# Nanobody contacts with a Shewanella Hfx-Cass5 protein

The target was an integron cassette protein Hfx-Cass5 domain-containing protein from Shewanella.

Target sequence: MEVIERVEILENNQLIVVLASGGDPSYQYIYREAAEVNWDNNLKAFKSPPPREWSHSDWFHHIIKVAKNCSINLSLNNETTWVNIPNNVKEQMLVCKNT

Starting nanobody, numbered sequentially along the chain: EVQLVESGGGLVQPGGSLRLSCVGSGRSFRYSDVGWYRQAPGQEPEFLARITYFDKITYADSVKGRFTISRDLAKSTVYLQMDYLKPEDTAVYYCNAESKPRGWEAWGQGTQVTVSS

This is the structural model for those sequences.
């Protein structure tokens, strides 16, 4: 179980999901899913590209699913911070799409 | 490069049922939208059903209520359950997979479905 510390839309429009634990360098191997989700070891975050056709909420749920396929279970809690995330997008991110 | 293989076609009597399978190779398949289409000789391809990566399902009016699309991610397979088949359902059935974020699309080779007495 990996607790999400922060969800942020960067100035370049990329979405990042920062881990409270700081993650592990082995998380870089998420690229093997061929799903455009990468681990940034400096930011301690999983990172999307800038969205093309999907919304930021779609990329958020995608990141969670890709990580889960790598046996990395990401979770939100009430201490998670939200940076540059509009309220309607945050509400969409909080909707569970998979069990 | 995703490859798709359809199976489950065949000869069936009117009112019968078939389940088509679309097996996808490659890890990218699990992150794709998958659709079913059919084409009878001399006709344009007809959209039947689609299940998006986020599990939104859409059916063409011509098959709504009779056809059901589903996905089993563990088996990398998308199914088309076809019930109450009619002679006009006779066609080659194709699956299509696409990933809009990644800009790729793939088609299967097709499987023949024939509905006749």

All structures and binding effects here were computed, and none was measured.

## The CDR loops against the target's helices

We began with Y31Q/P101M, which was predicted to destabilize the complex severely. In CDR1, Y31 had hydrogen-bonded to target E33 and N69, while P101 in CDR3 had rested against target W54 and W59. The variant could not be placed reliably, and either replacement might have been responsible.

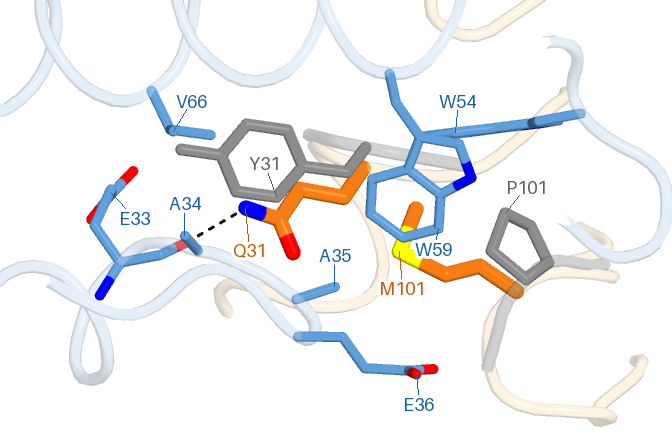
Y31Q/P101M near target E33, W54, W59 and V66, with old side chains gray, new ones orange and target residues blue. Each close-up shows one of several predicted models, with close polar atoms joined by dashes; the text goes by what most predictions agree on, which may be fewer bonds.

Next came Y53W in CDR2, and the predicted effect was strongly negative. The tyrosine had touched target W54, H62 and K65 and hydrogen-bonded to H62. Tryptophan is bulkier and lacks the hydroxyl, which may explain why no dependable binding arrangement emerged.

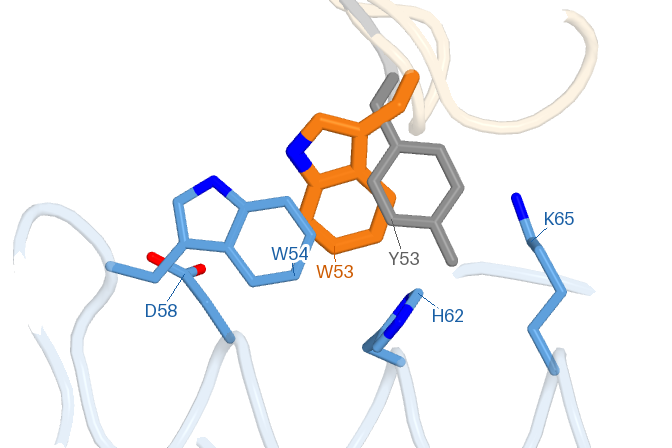
Y53W, laid onto the earlier design's pose, beside target W54, H62 and K65.

With Y53T/F54M, the modelled interface deteriorated sharply. This round removed neighbouring CDR2 rings, including the phenylalanine that lay against target W54 and D58. Docking became uncertain, perhaps for want of aromatic surface.

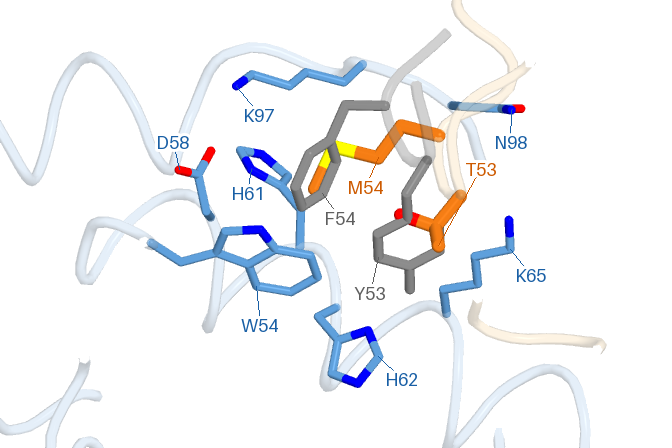
Y53T/F54M near target W54, D58, H62 and K65.

## The target's loops at A34–E36 and P50–W54

S28L/R102I was predicted to bind much more tightly. In CDR3, arginine had hydrogen-bonded to the backbone of target A34 and touched E36; isoleucine instead leaned on target A35. In CDR1, leucine only grazed target E33 to A35, where serine had brushed A34. Binder R30 also gained a hydrogen bond to target N69. Nonpolar side chains plausibly suited these alanines, though neither replacement was tested alone. The pair became the running best.

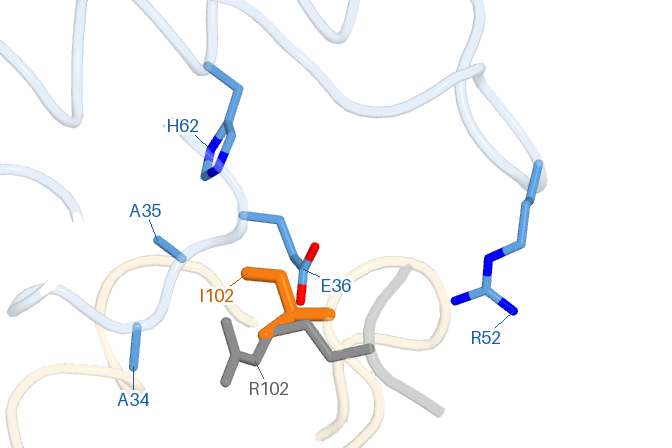
R102I beside target A34, A35 and E36.

P101E was predicted to stabilize the complex. Proline had offered nonpolar contact with target E53, W54 and W59. Glutamate stayed against both tryptophans and added hydrogen bonds to target W59 and the backbone of R52, E53 and W54. A carboxylate is a good acceptor for backbone NH groups, so the target's loop probably cradled it. This replacement joined the running best.

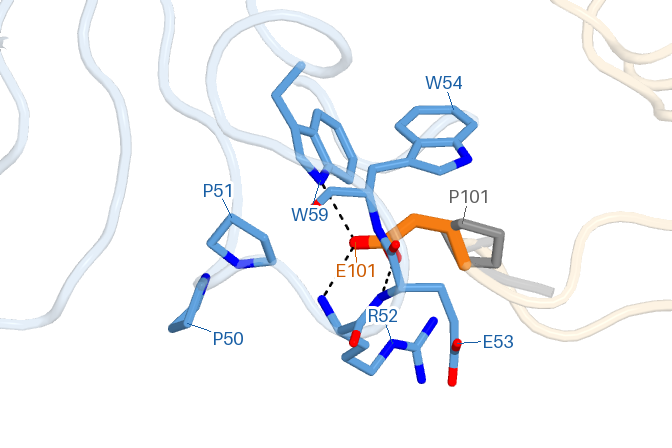
P101E among target R52, E53, W54 and W59.

## CDR2 and CDR3 around target W54

F54W left predicted binding essentially unchanged. The larger ring kept phenylalanine's contacts with target W54 and D58 and also reached H61, H62 and K65. Touching more surface brought no evident benefit, and phenylalanine stayed.

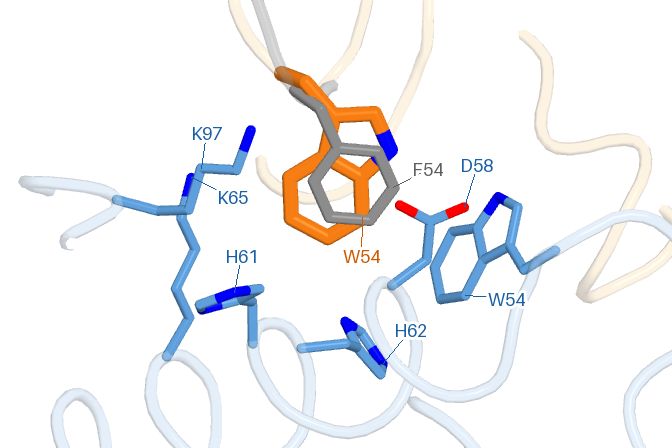
Binder F54W beside target W54, D58, H61, H62 and K65.

For S99Y/W104T in CDR3, the predicted effect was negative. Tyrosine pressed against target W54, which serine had only skimmed, while neither residue at binder position 104 held a lasting contact. Elsewhere, binder L28 lost target A34, I102 lost target A35, and E101 lost a backbone hydrogen bond to target R52. The pair was dropped.

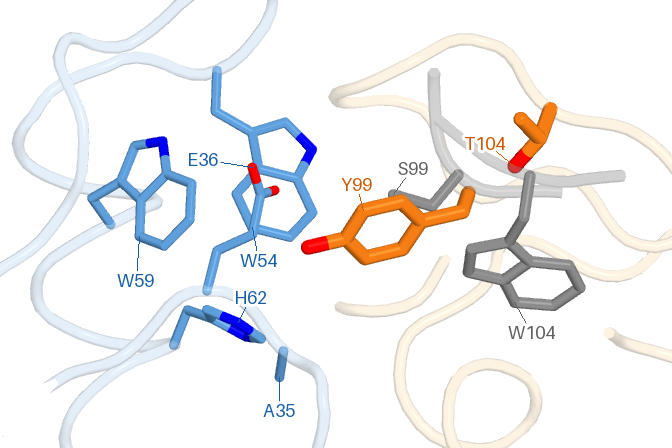
S99Y/W104T with target A35, W54 and W59.

D55Y/E101N was predicted to bind far more weakly. Binder position 55 gave up only a faint touch on target N98 and T99. Asparagine at 101 still bonded to the target loop's backbone, but lost contact with target P51 and W59, including the hydrogen bond to W59. Being shorter and neutral, it probably filled the site less well, though D55Y may have contributed.

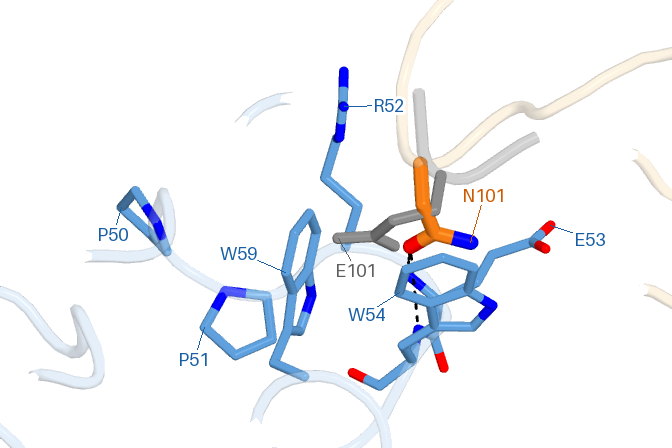
E101N beside target P51, R52, E53, W54 and W59.

The modelled interface also deteriorated markedly with F54V/I102T. Valine lost the ring's contacts with target W54 and D58 and merely brushed K97. Threonine gave up isoleucine's contact with target A35 and its backbone hydrogen bond to R52. Both side chains were smaller, suggesting a looser fit.

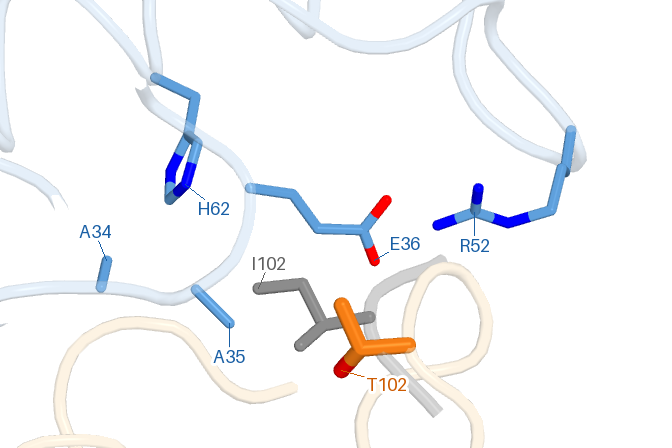
I102T near target A35, E36 and R52.

Y31R/F54M had a large negative predicted effect. It removed the tyrosine lying against target A35, H62 and V66 along with the phenylalanine on target W54. Flexible chains may have been poor substitutes for flat rings, but the model settled on no trustworthy arrangement to inspect.

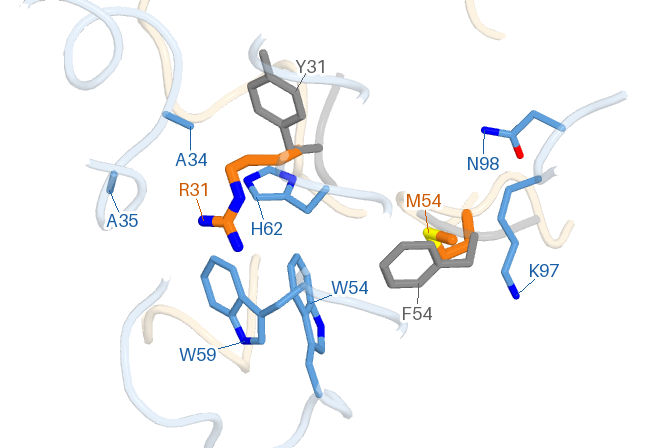
Y31R/F54M near target A35, W54 and H62.

S99Y on its own was predicted to destabilize the complex greatly. Tyrosine again met target W54, while binder L28 and I102 lost their hold on the target's alanines. As in the paired round, the added bulk seemed to disturb contacts elsewhere. Why the penalty was milder alongside W104T was unclear from the contacts.

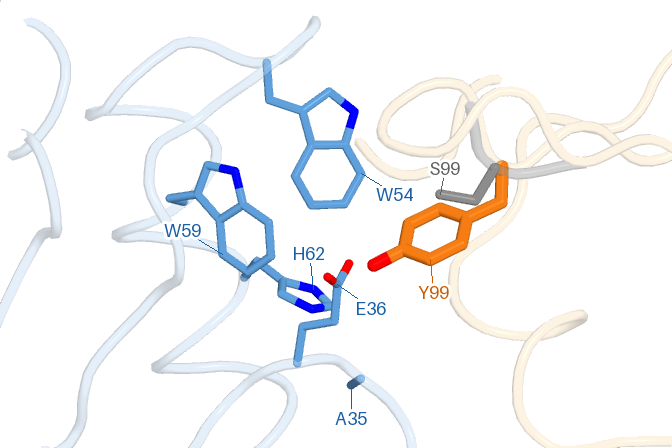
S99Y with target A35, W54 and W59.

## The surface around target E33 and A35

With L28W/D55S, the modelled interface improved. Leucine had touched target A34 and A35, whereas tryptophan rested on A35 alone; serine at 55 made no persistent contact. Binder R30 gained a salt bridge to target E33, Y31 shifted from target A35 toward E33 and A34, and I102 left target A35. A reseating of CDR1 may have helped, but similar shifts had appeared with F54V/I102T, so the contacts did not settle the cause. Both replacements entered the running best.

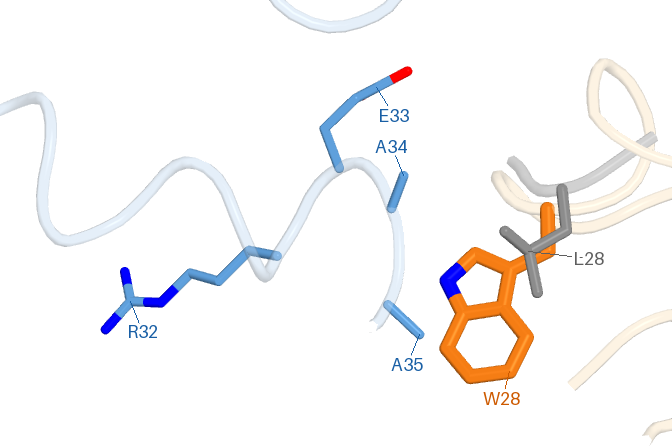
L28W beside target E33, A34 and A35.

I102L was predicted to bind more weakly. Isoleucine by now lay against target W59, and leucine kept that contact while adding A35 and E36. However, binder W28 lost target A35, and Y31 moved off target E33 and A34. The different branching apparently unsettled CDR1, so isoleucine remained.

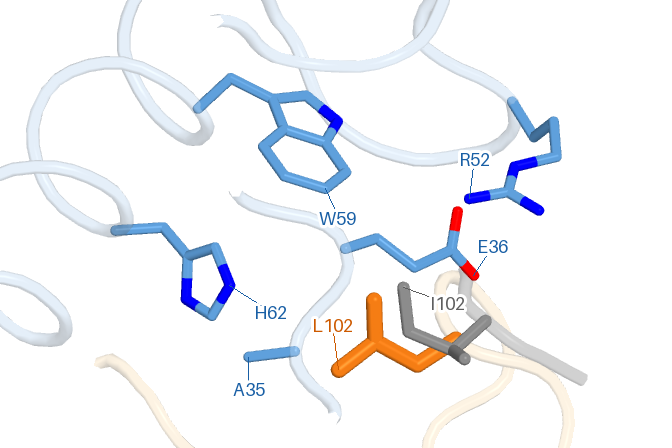
I102L with target A35, E36 and W59.

W28Y/F54Y was predicted to destabilize the complex substantially. The ring at binder position 28 moved from target A35 to A34. Tyrosine at 54 hydrogen-bonded to the backbone of target D58 and touched H61, K97 and T99, but left target W54. That aromatic contact, which F54W had preserved, may have been the costlier loss.

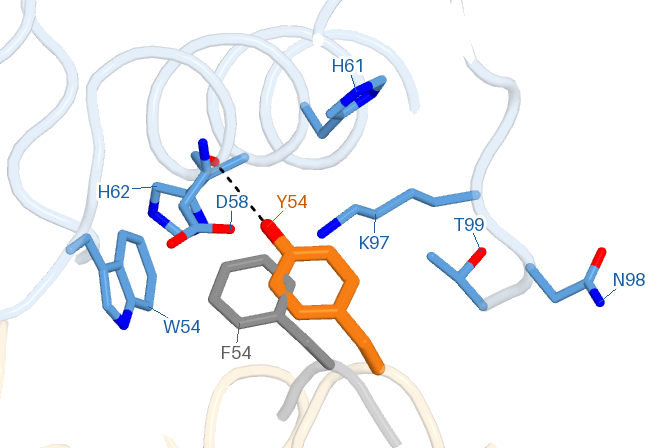
Binder F54Y among target W54, D58, H61, K97 and T99.

For W28D/I102R, the predicted effect was strongly negative. Aspartate made no stable contact where tryptophan had covered target A35. Arginine traded target W59 for A35 and a salt bridge to E36. That bridge evidently could not rescue the pair, consistent with a preference for nonpolar groups here.

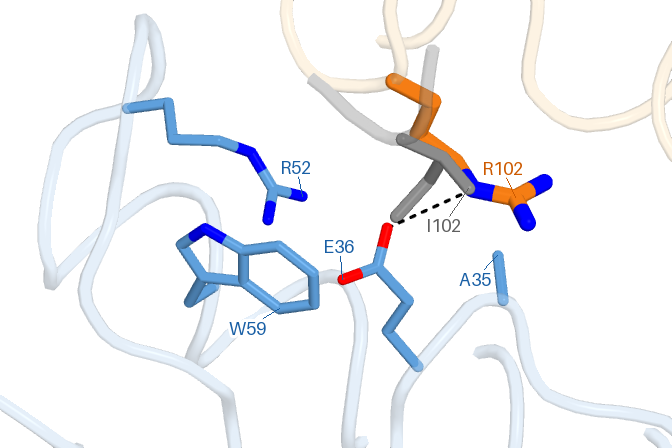
I102R beside target A35, E36 and W59.

R27I in CDR1 was predicted to bind much more weakly. Isoleucine still touched target E33 but could not form arginine's salt bridge with it. Binder Y31 also slipped off target E33 and A34, and I102 off target W59. The charge pair likely helped hold the nanobody in register.

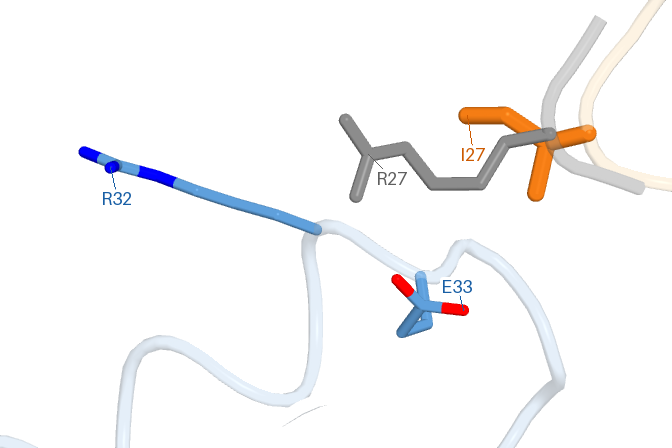
R27I beside target R32 and E33.

## The hydrogen-bonding sites on both sides of target H62

Y31L/E101F made the modelled interface deteriorate severely. Leucine could not reproduce tyrosine's hydrogen bonds to target E33 and N69, nor phenylalanine those of the glutamate side chain to target W59 and the R52–W54 loop. The resulting placement was unreliable, suggesting that nonpolar bulk could not stand in for these polar groups.

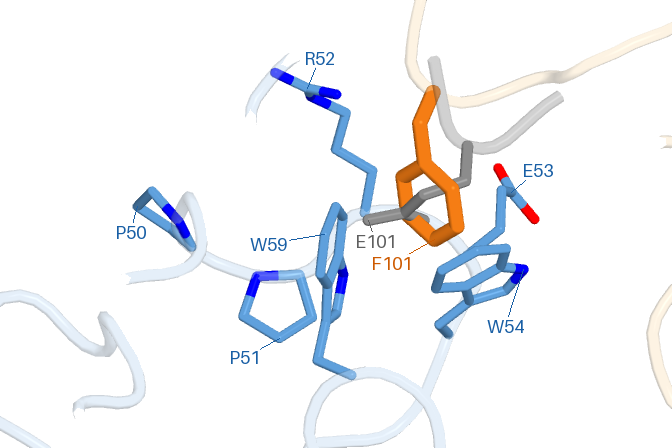
E101F, laid onto the earlier design's pose, among target R52, E53, W54 and W59.

Y31L/Y53T was likewise predicted to bind far more weakly. Both tyrosines had touched target H62 and K65, and both had made hydrogen bonds. Without them no credible docking emerged, although their separate shares remained unknown.

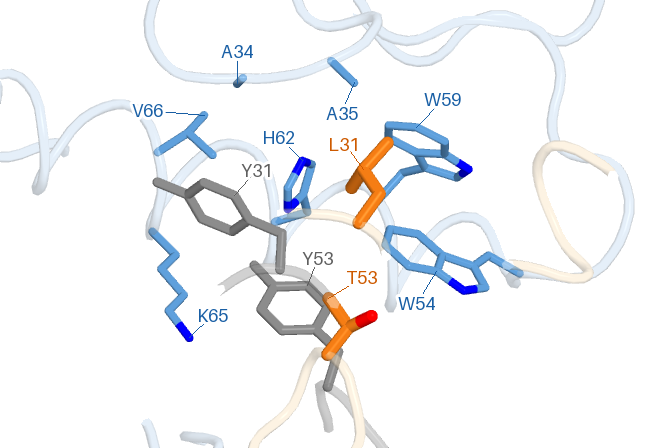
Y31L/Y53T near target W54, H62, K65 and V66.

## What this surface favored

The best design overall carried S28W/D55S/P101E/R102I. It had a confidently modelled interface and was predicted to bind much more tightly than the starting nanobody.

Final sequence: EVQLVESGGGLVQPGGSLRLSCVGSGRWFRYSDVGWYRQAPGQEPEFLARITYFSKITYADSVKGRFTISRDLAKSTVYLQMDYLKPEDTAVYYCNAESKEIGWEAWGQGTQVTVSS

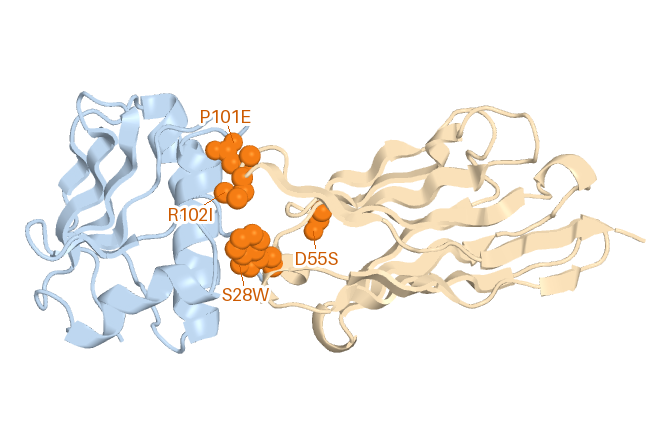
The final complex, with the target pale blue, the binder pale orange and side chains that differ from the start as orange spheres.

Against target E33, the predictions favored positive charge from binder R27, supported by R30. They favored keeping binder Y31 and Y53, whose rings met the target's H62–V66 helix while making hydrogen bonds, although Y31 was only ever replaced in pairs. Binder position 54 did best with phenylalanine or tryptophan against target W54.

At binder position 101, the predictions favored glutamate, reaching both the target's R52–W54 backbone and W59. Isoleucine at 102 and tryptophan at 28 supplied nonpolar cover for target W59 and A35, though each position was improved only as part of a pair. Serine at 55 had no clear role of its own.

The predictions argued against tyrosine at binder position 99, against losing the charge at 27 or the rings at 31, 53 and 54, and against small or charged side chains at 28 and 102. An added contact was no bargain when it displaced those already holding the complex together.